# Reading a nanobody interface on demethylmenaquinone methyltransferase

The target is a demethylmenaquinone methyltransferase from Nitrospirota, possibly a single domain of it, and the binder is a nanobody. Every structure here comes from a model, and every effect on binding is predicted from those structures rather than measured.

Target sequence: MVRAERSPIHDQPEEAAKAVSTWSGQAREQAVQRMFTAIAGVYDLNNTLLSFGLHHHWKRLTASYVPTVTNGRALDIGAGTADLALLIEPKMGREGHVIASDLNHAMLAEGLRKVTGRGLRDRITCLQANAEQLGFPDETFHAVTTGFCMRNVGNLTQAFTEIRRVLRPGGRFVCLEFSRPAYGWLRGLYDWYSFRLLPWIGTKVARDRTGVYEYLPASIRTFPDQERLATLLREAGFSRVEYRNLTGGIVAIHVATK

Starting nanobody: QVQLQESGGGLVQAGGSLRLSCAASGRTFNIAYMGWFRQAPGKEREFVATILWVFGETYYTDSVKGRFTISRDNAKNTVYLQMNSLKPDDTAVYYCAAPGFATRRITPPEVYDYWGQGTQVTVSS

Here is the predicted structure of the unmutated complex.
Amino acid sequence: MVRAERSPIHDQPEEAAKAVSTWSGQAREQAVQRMFTAIAGVYDLNNTLLSFGLHHHWKRLTASYVPTVTNGRALDIGAGTADLALLIEPKMGREGHVIASDLNHAMLAEGLRKVTGRGLRDRITCLQANAEQLGFPDETFHAVTTGFCMRNVGNLTQAFTEIRRVLRPGGRFVCLEFSRPAYGWLRGLYDWYSFRLLPWIGTKVARDRTGVYEYLPASIRTFPDQERLATLLREAGFSRVEYRNLTGGIVAIHVATK
Amino acid sequence: QVQLQESGGGLVQAGGSLRLSCAASGRTFNIAYMGWFRQAPGKEREFVATILWVFGETYYTDSVKGRFTISRDNAKNTVYLQMNSLKPDDTAVYYCAAPGFATRRITPPEVYDYWGQGTQVTVSS
């Protein structure tokens, strides 16, 4: 049995990133899934804190890079509460369809409640899927989106290979993820907030036992920066990769064309 | 967990028709495909037909193409197998199956994690 080791998260960002990076691929995925199962009902709150409340705006911008197509098929990976899936659904046309996928069952249950409450069960399907082994045929989708989930994937290169495989030629992968702030002062301020204030809130105010307030900031530091992520996407075989910094580079949108 | 319940089997004369039903309940998020397999006495379980739940695409083994039709009713979470022009060779226990996880391959039985109890179809000559 492989058990993820929970390491203390240091208040020095590079030391915290090194601690998180010692987790193995499958063990990391299992530990992350247990954490997200425990917090599925409050997951959006943590993203709101890390984003200073801007994540809904960033998701709308991300959806704007998804092409509008007639009878389109789209896949949202790590859909969570289905926010991106809801935003891209109109772009797939009257007869189009969106699959909102996640590995975590508790996240899917939240997404399904939102989809059902919007009357969109015939347009959006919530389905369990692993980004590293997508259970769809080659060239199924016009677009694939992710929002704040790729930093949690165990084998990022394999996930990009699978995403490219399921895209039609000329299809787009649009990835919204926390990245590296462009300015030194902003990096310092965000590091203080992420690695000191948020963990303090988690332990002292929320009395968190899951480690989520420590894990999520640290997972951002282990994730490739804007240029490294673009390089990984090109190495996976995408023909065009561009990115846009948002909020000074705290997040970035990568658009990769097959 | 997904629970699958077959119904509609029975005895029929060659050339006749039967309609099998498979109702799914429980955590239906896992149902990317639903399909039918059959097992004749002394033989291995073989693929008959499957339907992609999301897009409605259908796949059939060659021996049943044109005779069998798989369909779904989303409101009832139910998949049907309409079997026409039945032959004695179609005699088998028919199983409904669903994978626990979305997968590219749809014909090997090992990719399906949830199985019904089976329903007997007997075609008399």
């Amino acid at each position: 049995m492989v058990r993820a080791e929970r390491s203390p998260i240091h208040d020095q960002p590079e030391e915290a990133a090194k601690a998180v990076s010692t987790w193995s691929g499958q063990a990391r995925e299992q530990a992350v899934q247990r954490m997200f199962t425990a917090i599925a009902g409050v997951y959006d709150l943590n993203n709101t804190l890390l984003s200073f409340g801007l994540h809904h705006h960033w998701k709308r911008l991300t959806a704007s890079y998804v092409p509008t197509v007639t009878n389109g098929r789209a896949l949202d990976i790590g859909a969570g509460t289905a926010d991106l899936a809801l935003l891209i659904e109109p772009k797939m046309g009257r007869e189009g369809h969106v699959i909102a996928s996640d590995l975590n069952h508790a996240m899917l249950a939240e997404g399904l409640r939102k989809v059902t409450g919007r009357g969109l069960r015939d347009r959006i399907t919530c389905l369990q899927a692993n980004a590293e082994q997508l259970g769809f045929p080659d060239e199924t989708f016009h677009a694939v989106t992710t929002g704040f989930c790729m930093r949690n994937v165990g084998n990022l290169t394999q996930a990009f290979t699978e995403i490219r495989r399921v895209l039609r030629p000329g299809g787009r992968f649009v990835c919204l993820e926390f990245s590296r702030p462009a300015y030194g002062w902003l990096r310092g301020l965000y590091d203080w907030y992420s690695f000191r204030l948020l963990p303090w809130i988690g332990t002292k105010v929320a009395r968190d036992r899951t480690g989520v307030y420590e894990y999520l900031p640290a997972s951002i530091r282990t994730f490739p920066d804007q240029e490294r992520l673009a390089t990984l996407l090109r190495e996976a075989g995408f023909s065009r990769v561009e990115y846009r910094n948002l909020t000074g580079g705290i997040v970035a949108i990568h658009v990769a064309t097959k | 967990q997904v629970q699958l319940q077959e119904s509609g089997g029975g005895l029929v004369q060659a050339g006749g028709s039967l309609r099998l039903s498979c109702a799914a309940s429980g955590r239906t998020f896992n149902i990317a495909y639903m399909g039918w397999f059959r097992q004749a006495p002394g033989k291995e379980r073989e693929f008959v037909a499957t339907i992609l739940w999301v897009f409605g695409e259908t796949y059939y083994t060659d021996s049943v193409k044109g005779r069998f039709t798989i369909s779904r009713d989303n409101a009832k979470n139910t998949v049907y197998l309409q079997m026409n022009s039945l032959k004695p060779d179609d005699t088998a226990v028919y199983y409904c199956a669903a994978p626990g996880f979305a997968t590219r391959r749809i014909t090997p039985p090992e990719v399906y994690d949830y199985w019904g109890q089976g329903t007997q179809v007997t075609v008399s000559s």

Residues are numbered sequentially along each chain, without an antibody numbering scheme.

All three of the nanobody's binding loops meet the target. In CDR1, Phe29 rests against a helical patch around target Leu108 and Leu112, and Tyr33 hydrogen-bonds to the backbone of target Gly135. In CDR2, Val54 and Phe55 cover the strand surface around target Ile99, while Glu57 forms a salt bridge with target Arg73. In CDR3, Phe101 and Ala102 lie against target Gln128 and nearby loops, and Arg104 pairs with target Asp138, close to the like charge of target Arg165.

Each design mutates the parent, meaning the best nanobody so far.

## Design 1: N30G

Problem. Asn30 in CDR1 grazes target Gln128. Relative to the parent, is N30G predicted to bind more tightly or more loosely?

Solution. Neither; predicted affinity is about the same, and the parent stays. Gly30 brushes target Leu127 and Gln128, and binder Leu52 picks up target Pro137. The asparagine side chain apparently contributes little here.

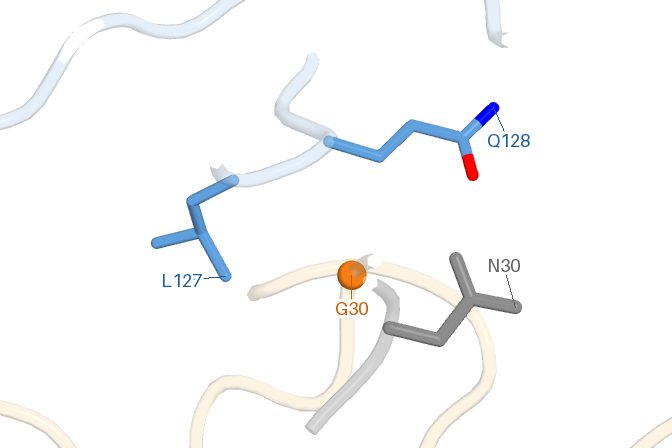
N30G beside target Leu127 and Gln128, with the old side chain in gray, the new one in orange and target residues in blue. Here and below, any dashes link polar atoms that lie close in one sampled model; the text goes by what most predictions agree on, which may be fewer bonds.

## Design 2: G100P

Problem. Gly100 in CDR3 makes only glancing contact with target Gln128. Does predicted binding get worse or better with G100P?

Solution. Better, most likely, and this design becomes the parent. Pro100 makes the same light contact, so contacts do not explain the gain. Proline restricts the backbone and may hold CDR3 in a useful shape.

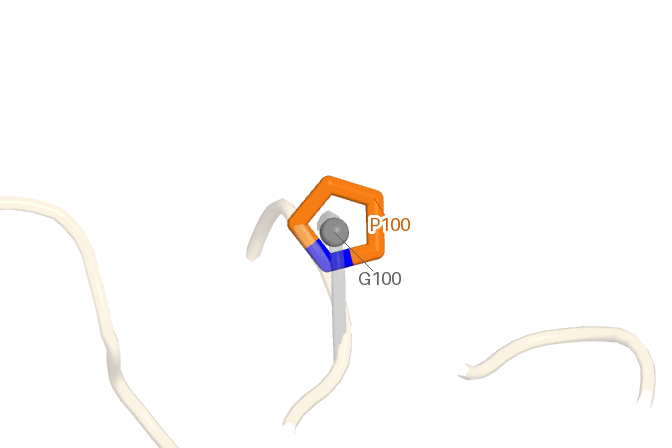
G100P, with no target residue near enough to be drawn.

## Design 3: P100R

Problem. Pro100 sits just within reach of target Gln128. Is P100R a predicted gain or loss for binding?

Solution. Seemingly a loss, so proline stays. The model cannot place this variant reliably. Arginine gives up proline's rigidity and adds a long, charged side chain, either of which could unsettle the loop.

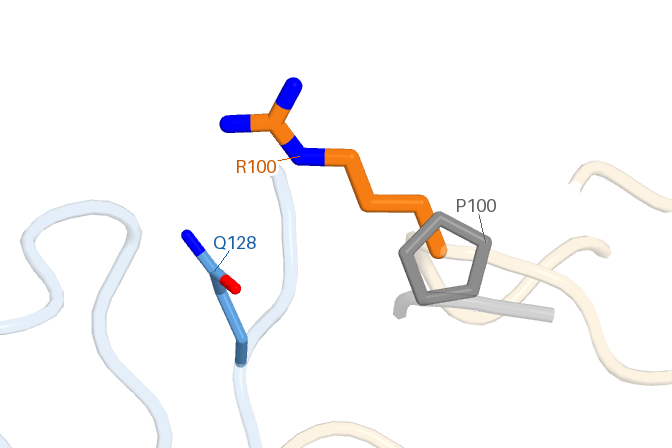
P100R beside target Gln128.

## Design 4: Y59F

Problem. Tyr59 in CDR2 skims target Pro137. Should Y59F be a tighter or a looser binder than the parent?

Solution. Neither; predicted affinity roughly matches, and tyrosine stays. Phe59 skims the same proline, suggesting that the hydroxyl matters little at this edge.

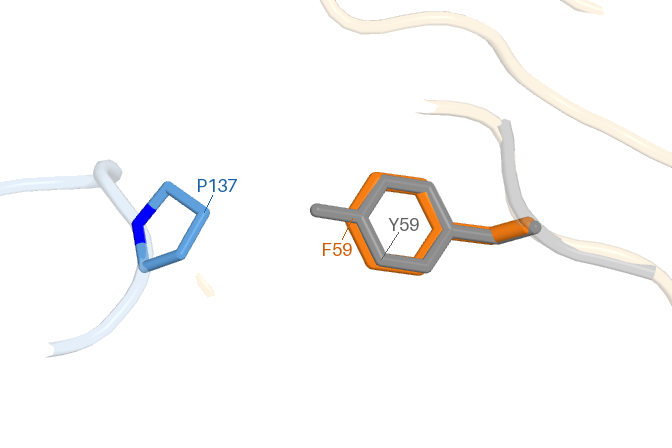
Y59F beside target Pro137.

## Design 5: F29M and F101M

Problem. Phe29 lies against target His105, Leu108 and Leu112, and Phe101 against target Gln128. With F29M and F101M together, is binding expected to worsen or improve?

Solution. It most likely improves, and both mutations carry forward. Met29 contacts target Leu108, Leu112 and Cys126 and makes a backbone hydrogen bond with Gln128. Met101 reaches target Ala129 and Phe136. Meanwhile, binder Ala32 leaves target Leu127, and binder Ala102 loses its backbone bond to Gln128. Flexible methionines may fit these surfaces better than rigid rings, though the credit cannot be divided between them.

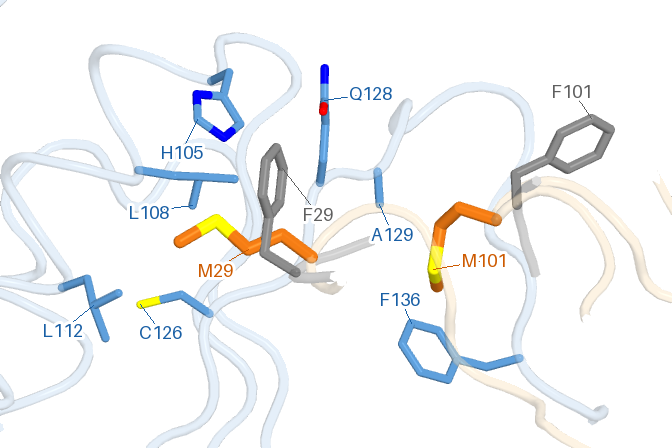
F29M and F101M, with the old binder overlaid on the new pose, among target His105, Leu108, Leu112, Cys126, Gln128, Ala129 and Phe136.

## Design 6: A102L

Problem. Ala102 in CDR3 lightly touches target Gln133 and Gly135. Would you predict a gain or a loss from A102L?

Solution. Seemingly a loss, so alanine stays. Leu102 settles against target Leu134, Gly135 and Phe136, but binder Met29 loses its backbone bond to target Gln128, and binder Met101 leaves target Ala129. The added bulk probably buys local contact by displacing other parts of the interface.

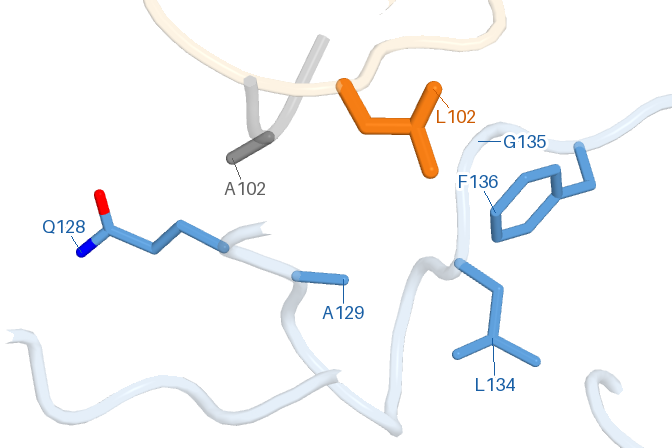
A102L, with the old binder overlaid on the new pose, beside target Gln128, Ala129, Leu134, Gly135 and Phe136.

## Design 7: Y33S

Problem. In the parent, Tyr33 in CDR1 just reaches target Gly135 and Pro137. Is Y33S predicted to bind more tightly or more loosely?

Solution. Far more loosely, and it is dropped. Ser33 has no lasting target contact. Binder Met29 gains target Ala109 and binder Ala32 regains target Leu127, while binder Met101 loses target Ala129. Serine is probably too short to reach the target, and the missing ring may also have supported the nanobody's loops.

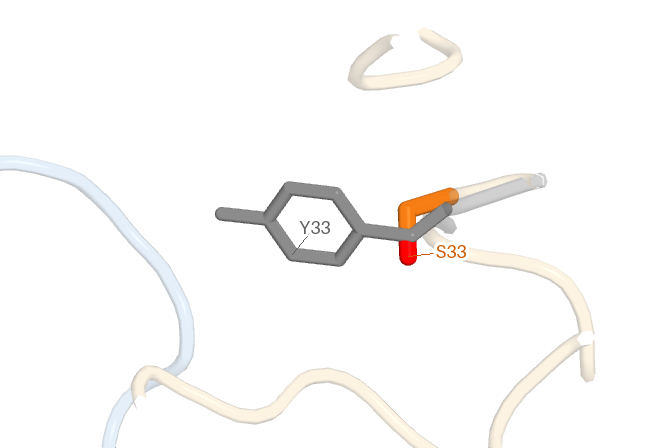
Y33S, with the old binder overlaid on the new pose and no target residue near enough to be drawn.

## Design 8: L52P and A102E

Problem. Leu52 in CDR2 rests on target Pro137, and Ala102 brushes target Gln133 and Gly135. Does predicted binding get worse or better with L52P and A102E?

Solution. Much worse, most likely, and neither is kept. No dependable pose emerges. Proline could distort CDR2, and glutamate puts bulk and charge where leucine already fared poorly. Either could be responsible.

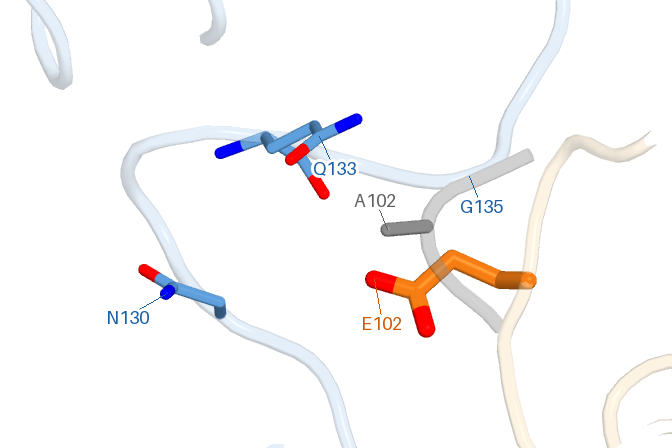
A102E beside target Asn130, Gln133 and Gly135.

## Design 9: M29L and V54P

Problem. Met29 contacts target Leu108, Leu112 and Cys126 and bonds to the Gln128 backbone. Val54 covers target His97, Ile99 and Thr125. Are M29L and V54P together a predicted gain or loss?

Solution. Seemingly a loss, and the parent stays. Leu29 touches target His105, Leu108 and Leu112 but lacks the Cys126 contact and the backbone bond. Pro54 keeps target His97 and Ile99 but loses Thr125. Binder Arg27 gains a hydrogen bond to target His105, and binder Ala32 and Trp53 meet target Leu127 and Thr125, respectively. These additions apparently fail to offset a poorer fit at one or both mutated positions.

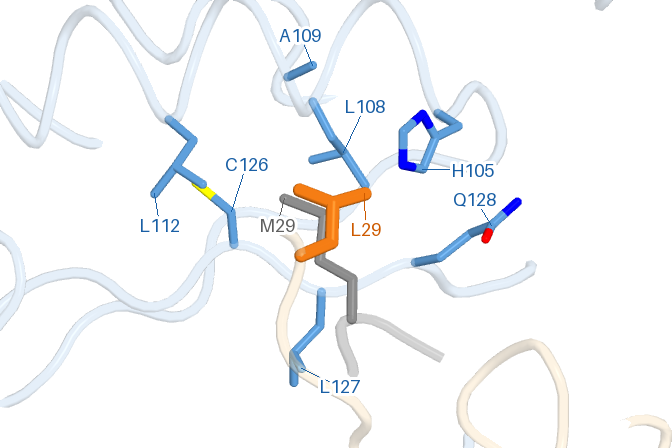
M29L among target His105, Leu108, Ala109, Leu112, Cys126, Leu127 and Gln128.

## Design 10: F55D and E57Y

Problem. Phe55 nestles among target Arg73, Ile99, Thr140 and Phe141, and Glu57 pairs with that arginine. Should F55D with E57Y bind more tightly or more loosely than the parent?

Solution. Far more loosely, by prediction, so both are dropped. The variant's placement is uncertain. Despite the nearby arginine, aspartate seems a poor substitute for a ring on this partly hydrophobic patch, although Tyr57 may share the blame.

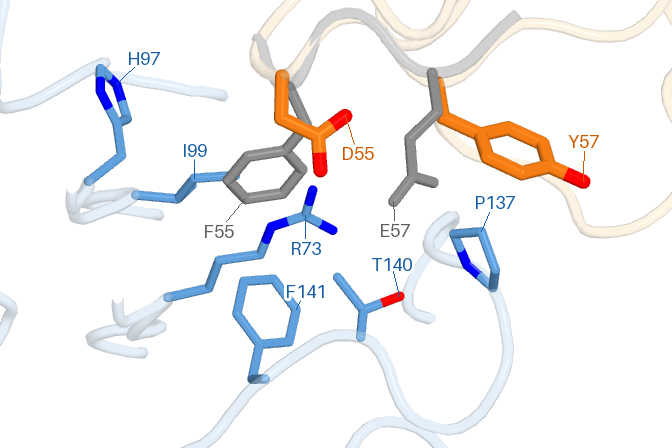
F55D and E57Y, overlaid on the earlier design's pose, near target Arg73, His97, Ile99, Pro137, Thr140 and Phe141.

## Design 11: I31Y and R104D

Problem. Ile31 in CDR1 grazes target Leu127. Arg104 forms a salt bridge with target Asp138 and lies against target Arg165. Is binding expected to worsen or improve with I31Y and R104D?

Solution. It most likely worsens sharply, and the parent stays. The model finds no convincing arrangement. Asp104 might suit target Arg165, but it could be repelled by target Asp138 and Glu162. Tyr31 may also crowd CDR1.

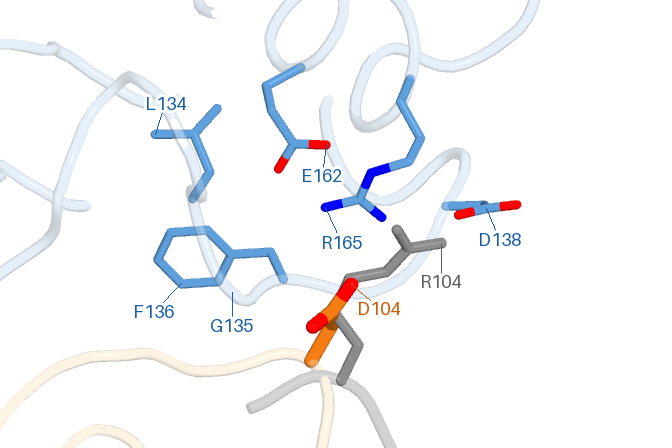
R104D near target Leu134, Gly135, Phe136, Asp138, Glu162 and Arg165.

## Design 12: F55W and R104F

Problem. Phe55 occupies the patch around target Ile99 and Phe141, while Arg104 touches target Asp138 and Arg165. Would you predict a gain or a loss from F55W with R104F?

Solution. Seemingly a large loss, and neither is kept. The pose is again unreliable. Tryptophan may be too large for the patch, and phenylalanine may suit the charged surroundings of position 104 poorly, but the effects cannot be separated.

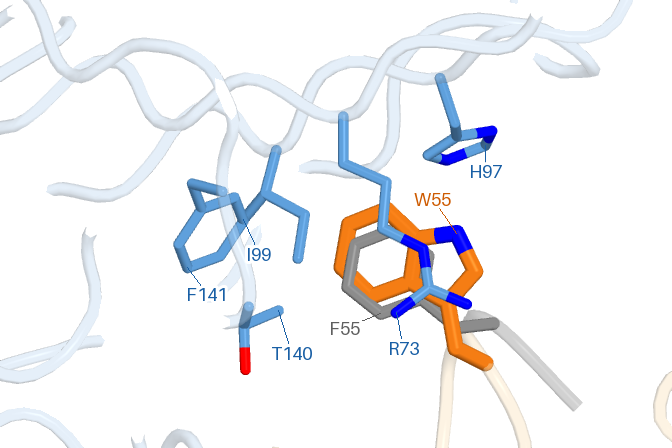
F55W among target Arg73, His97, Ile99, Thr140 and Phe141.

## Design 13: R27K and L52I

Problem. Arg27 in CDR1 leans on target His105, and Leu52 on target Pro137. Is the variant with R27K and L52I predicted to be a tighter or a looser binder?

Solution. Far looser, so the parent stays. Both new residues keep their partners, and the only contact lost is between binder Met29 and target Leu112. That hardly explains so large a drop, but it shows that conservative swaps can be costly.

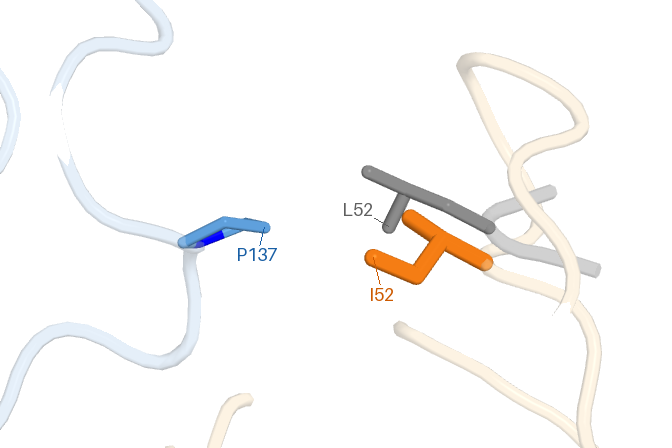
L52I beside target Pro137.

## Design 14: Y33Q

Problem. Tyr33 lies at the fringe of target Gly135 and Pro137. Does predicted binding get worse or better with Y33Q?

Solution. Worse, most likely, and tyrosine stays. Gln33 holds no consistent contact, although binder Ala32 gains target Leu127. As with serine, a polar group alone seems unable to replace the ring's reach and shape.

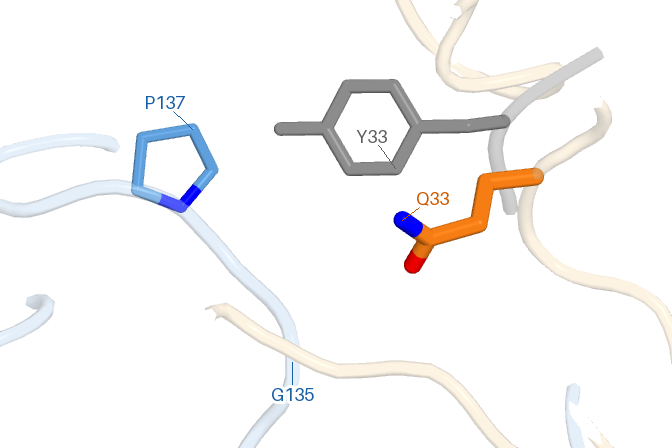
Y33Q beside target Gly135 and Pro137.

## Design 15: A102L and R104T

Problem. Ala102 brushes target Gln133 and Gly135, and Arg104 reaches target Asp138 and Arg165. Are A102L and R104T together a predicted gain or loss?

Solution. Seemingly a large loss, and both are dropped. Leu102 spreads across target Leu127, Ala129, Leu134, Gly135 and Phe136, whereas Thr104 touches only Gly135. Since A102L alone costs less, losing arginine's length or charge probably adds to the damage.

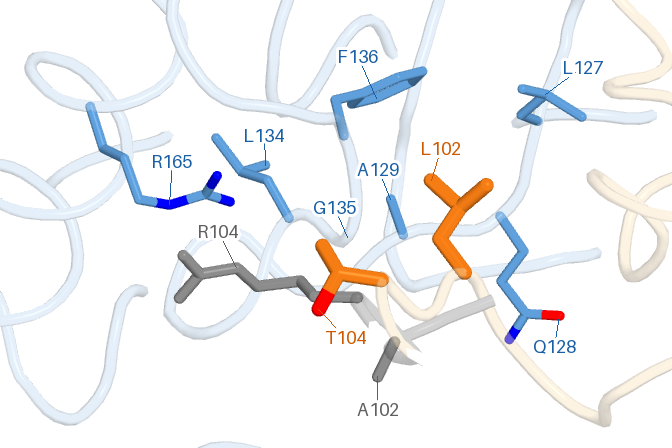
A102L and R104T near target Leu127, Gln128, Ala129, Leu134, Gly135, Phe136 and Arg165.

## Design 16: I31V and E57H

Problem. Ile31 lightly touches target Leu127, and Glu57 forms a salt bridge with target Arg73. Should I31V with E57H bind more tightly or more loosely than the parent?

Solution. More tightly, by prediction, and both are kept. Val31 has no persistent contact, and His57 rests on target Pro137. Binder Asn30 now meets target Thr125 and makes a backbone hydrogen bond with Cys126, while binder Leu52 gains target Phe136. Binder Met29 loses target Leu112 and its bond to Gln128, and the salt bridges from binder positions 57 and 104 both disappear. The nanobody seems to settle into a better fit, though neither mutation can be credited alone.

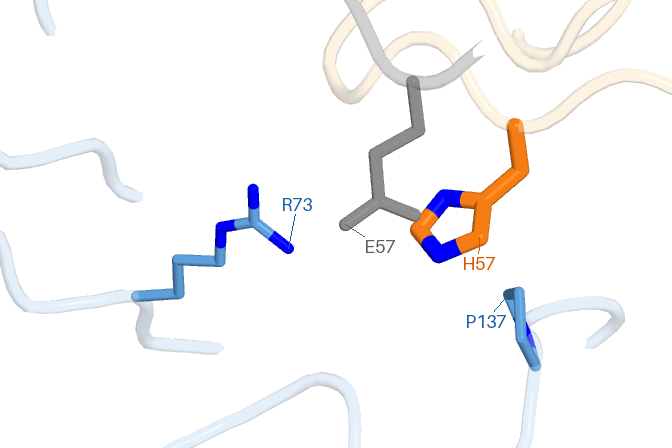
E57H beside target Arg73 and Pro137.

## What the target wants

Design 16 is the best overall, carrying F29M, I31V, E57H, G100P and F101M. It is predicted to bind far better than the starting nanobody, with moderate confidence in its modelled interface.

Final nanobody: QVQLQESGGGLVQAGGSLRLSCAASGRTMNVAYMGWFRQAPGKEREFVATILWVFGHTYYTDSVKGRFTISRDNAKNTVYLQMNSLKPDDTAVYYCAAPPMATRRITPPEVYDYWGQGTQVTVSS

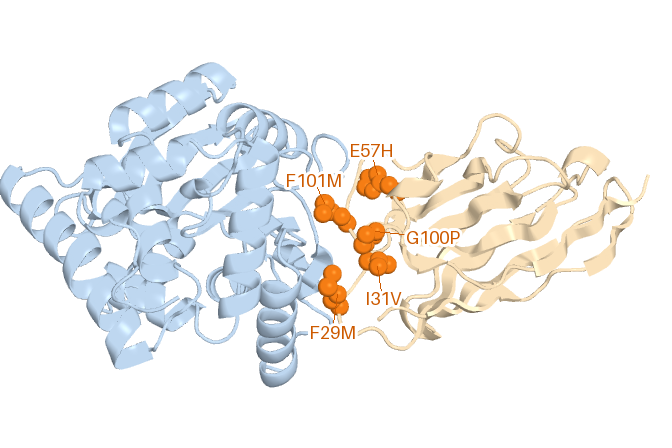
The final complex, with the target in pale blue, the binder in pale orange and side chains that differ from the start as orange spheres.

The predictions favor close packing supported by hydrogen bonds to the target's backbone. In CDR1, that means a flexible, hydrophobic Met29 against target His105 and Leu108, the Asn30 backbone paired with target Cys126, and an aromatic Tyr33 bonding to target Gly135. In CDR2, they favor hydrophobic Leu52 against target Phe136 and Pro137, compact Val54 on target His97 and Thr125, and the Phe55 ring by target Ile99 and Phe141, with His57 also on Pro137.

In CDR3, they favor a rigid Pro100, a flexible Met101 by target Leu103 and Ala129, and a small Ala102 whose backbone bonds to target Gln128. Arg104 appears worth keeping even without its salt bridge, perhaps for its reach.

The predictions argue against smaller polar residues at binder position 33, arginine at 100 and bulk at 102. Replacing Leu52, Val54, Phe55 or Arg104 also looks risky, although each was changed only alongside another mutation. Extra contacts at one position are a poor guide, and neither starting salt bridge appears essential.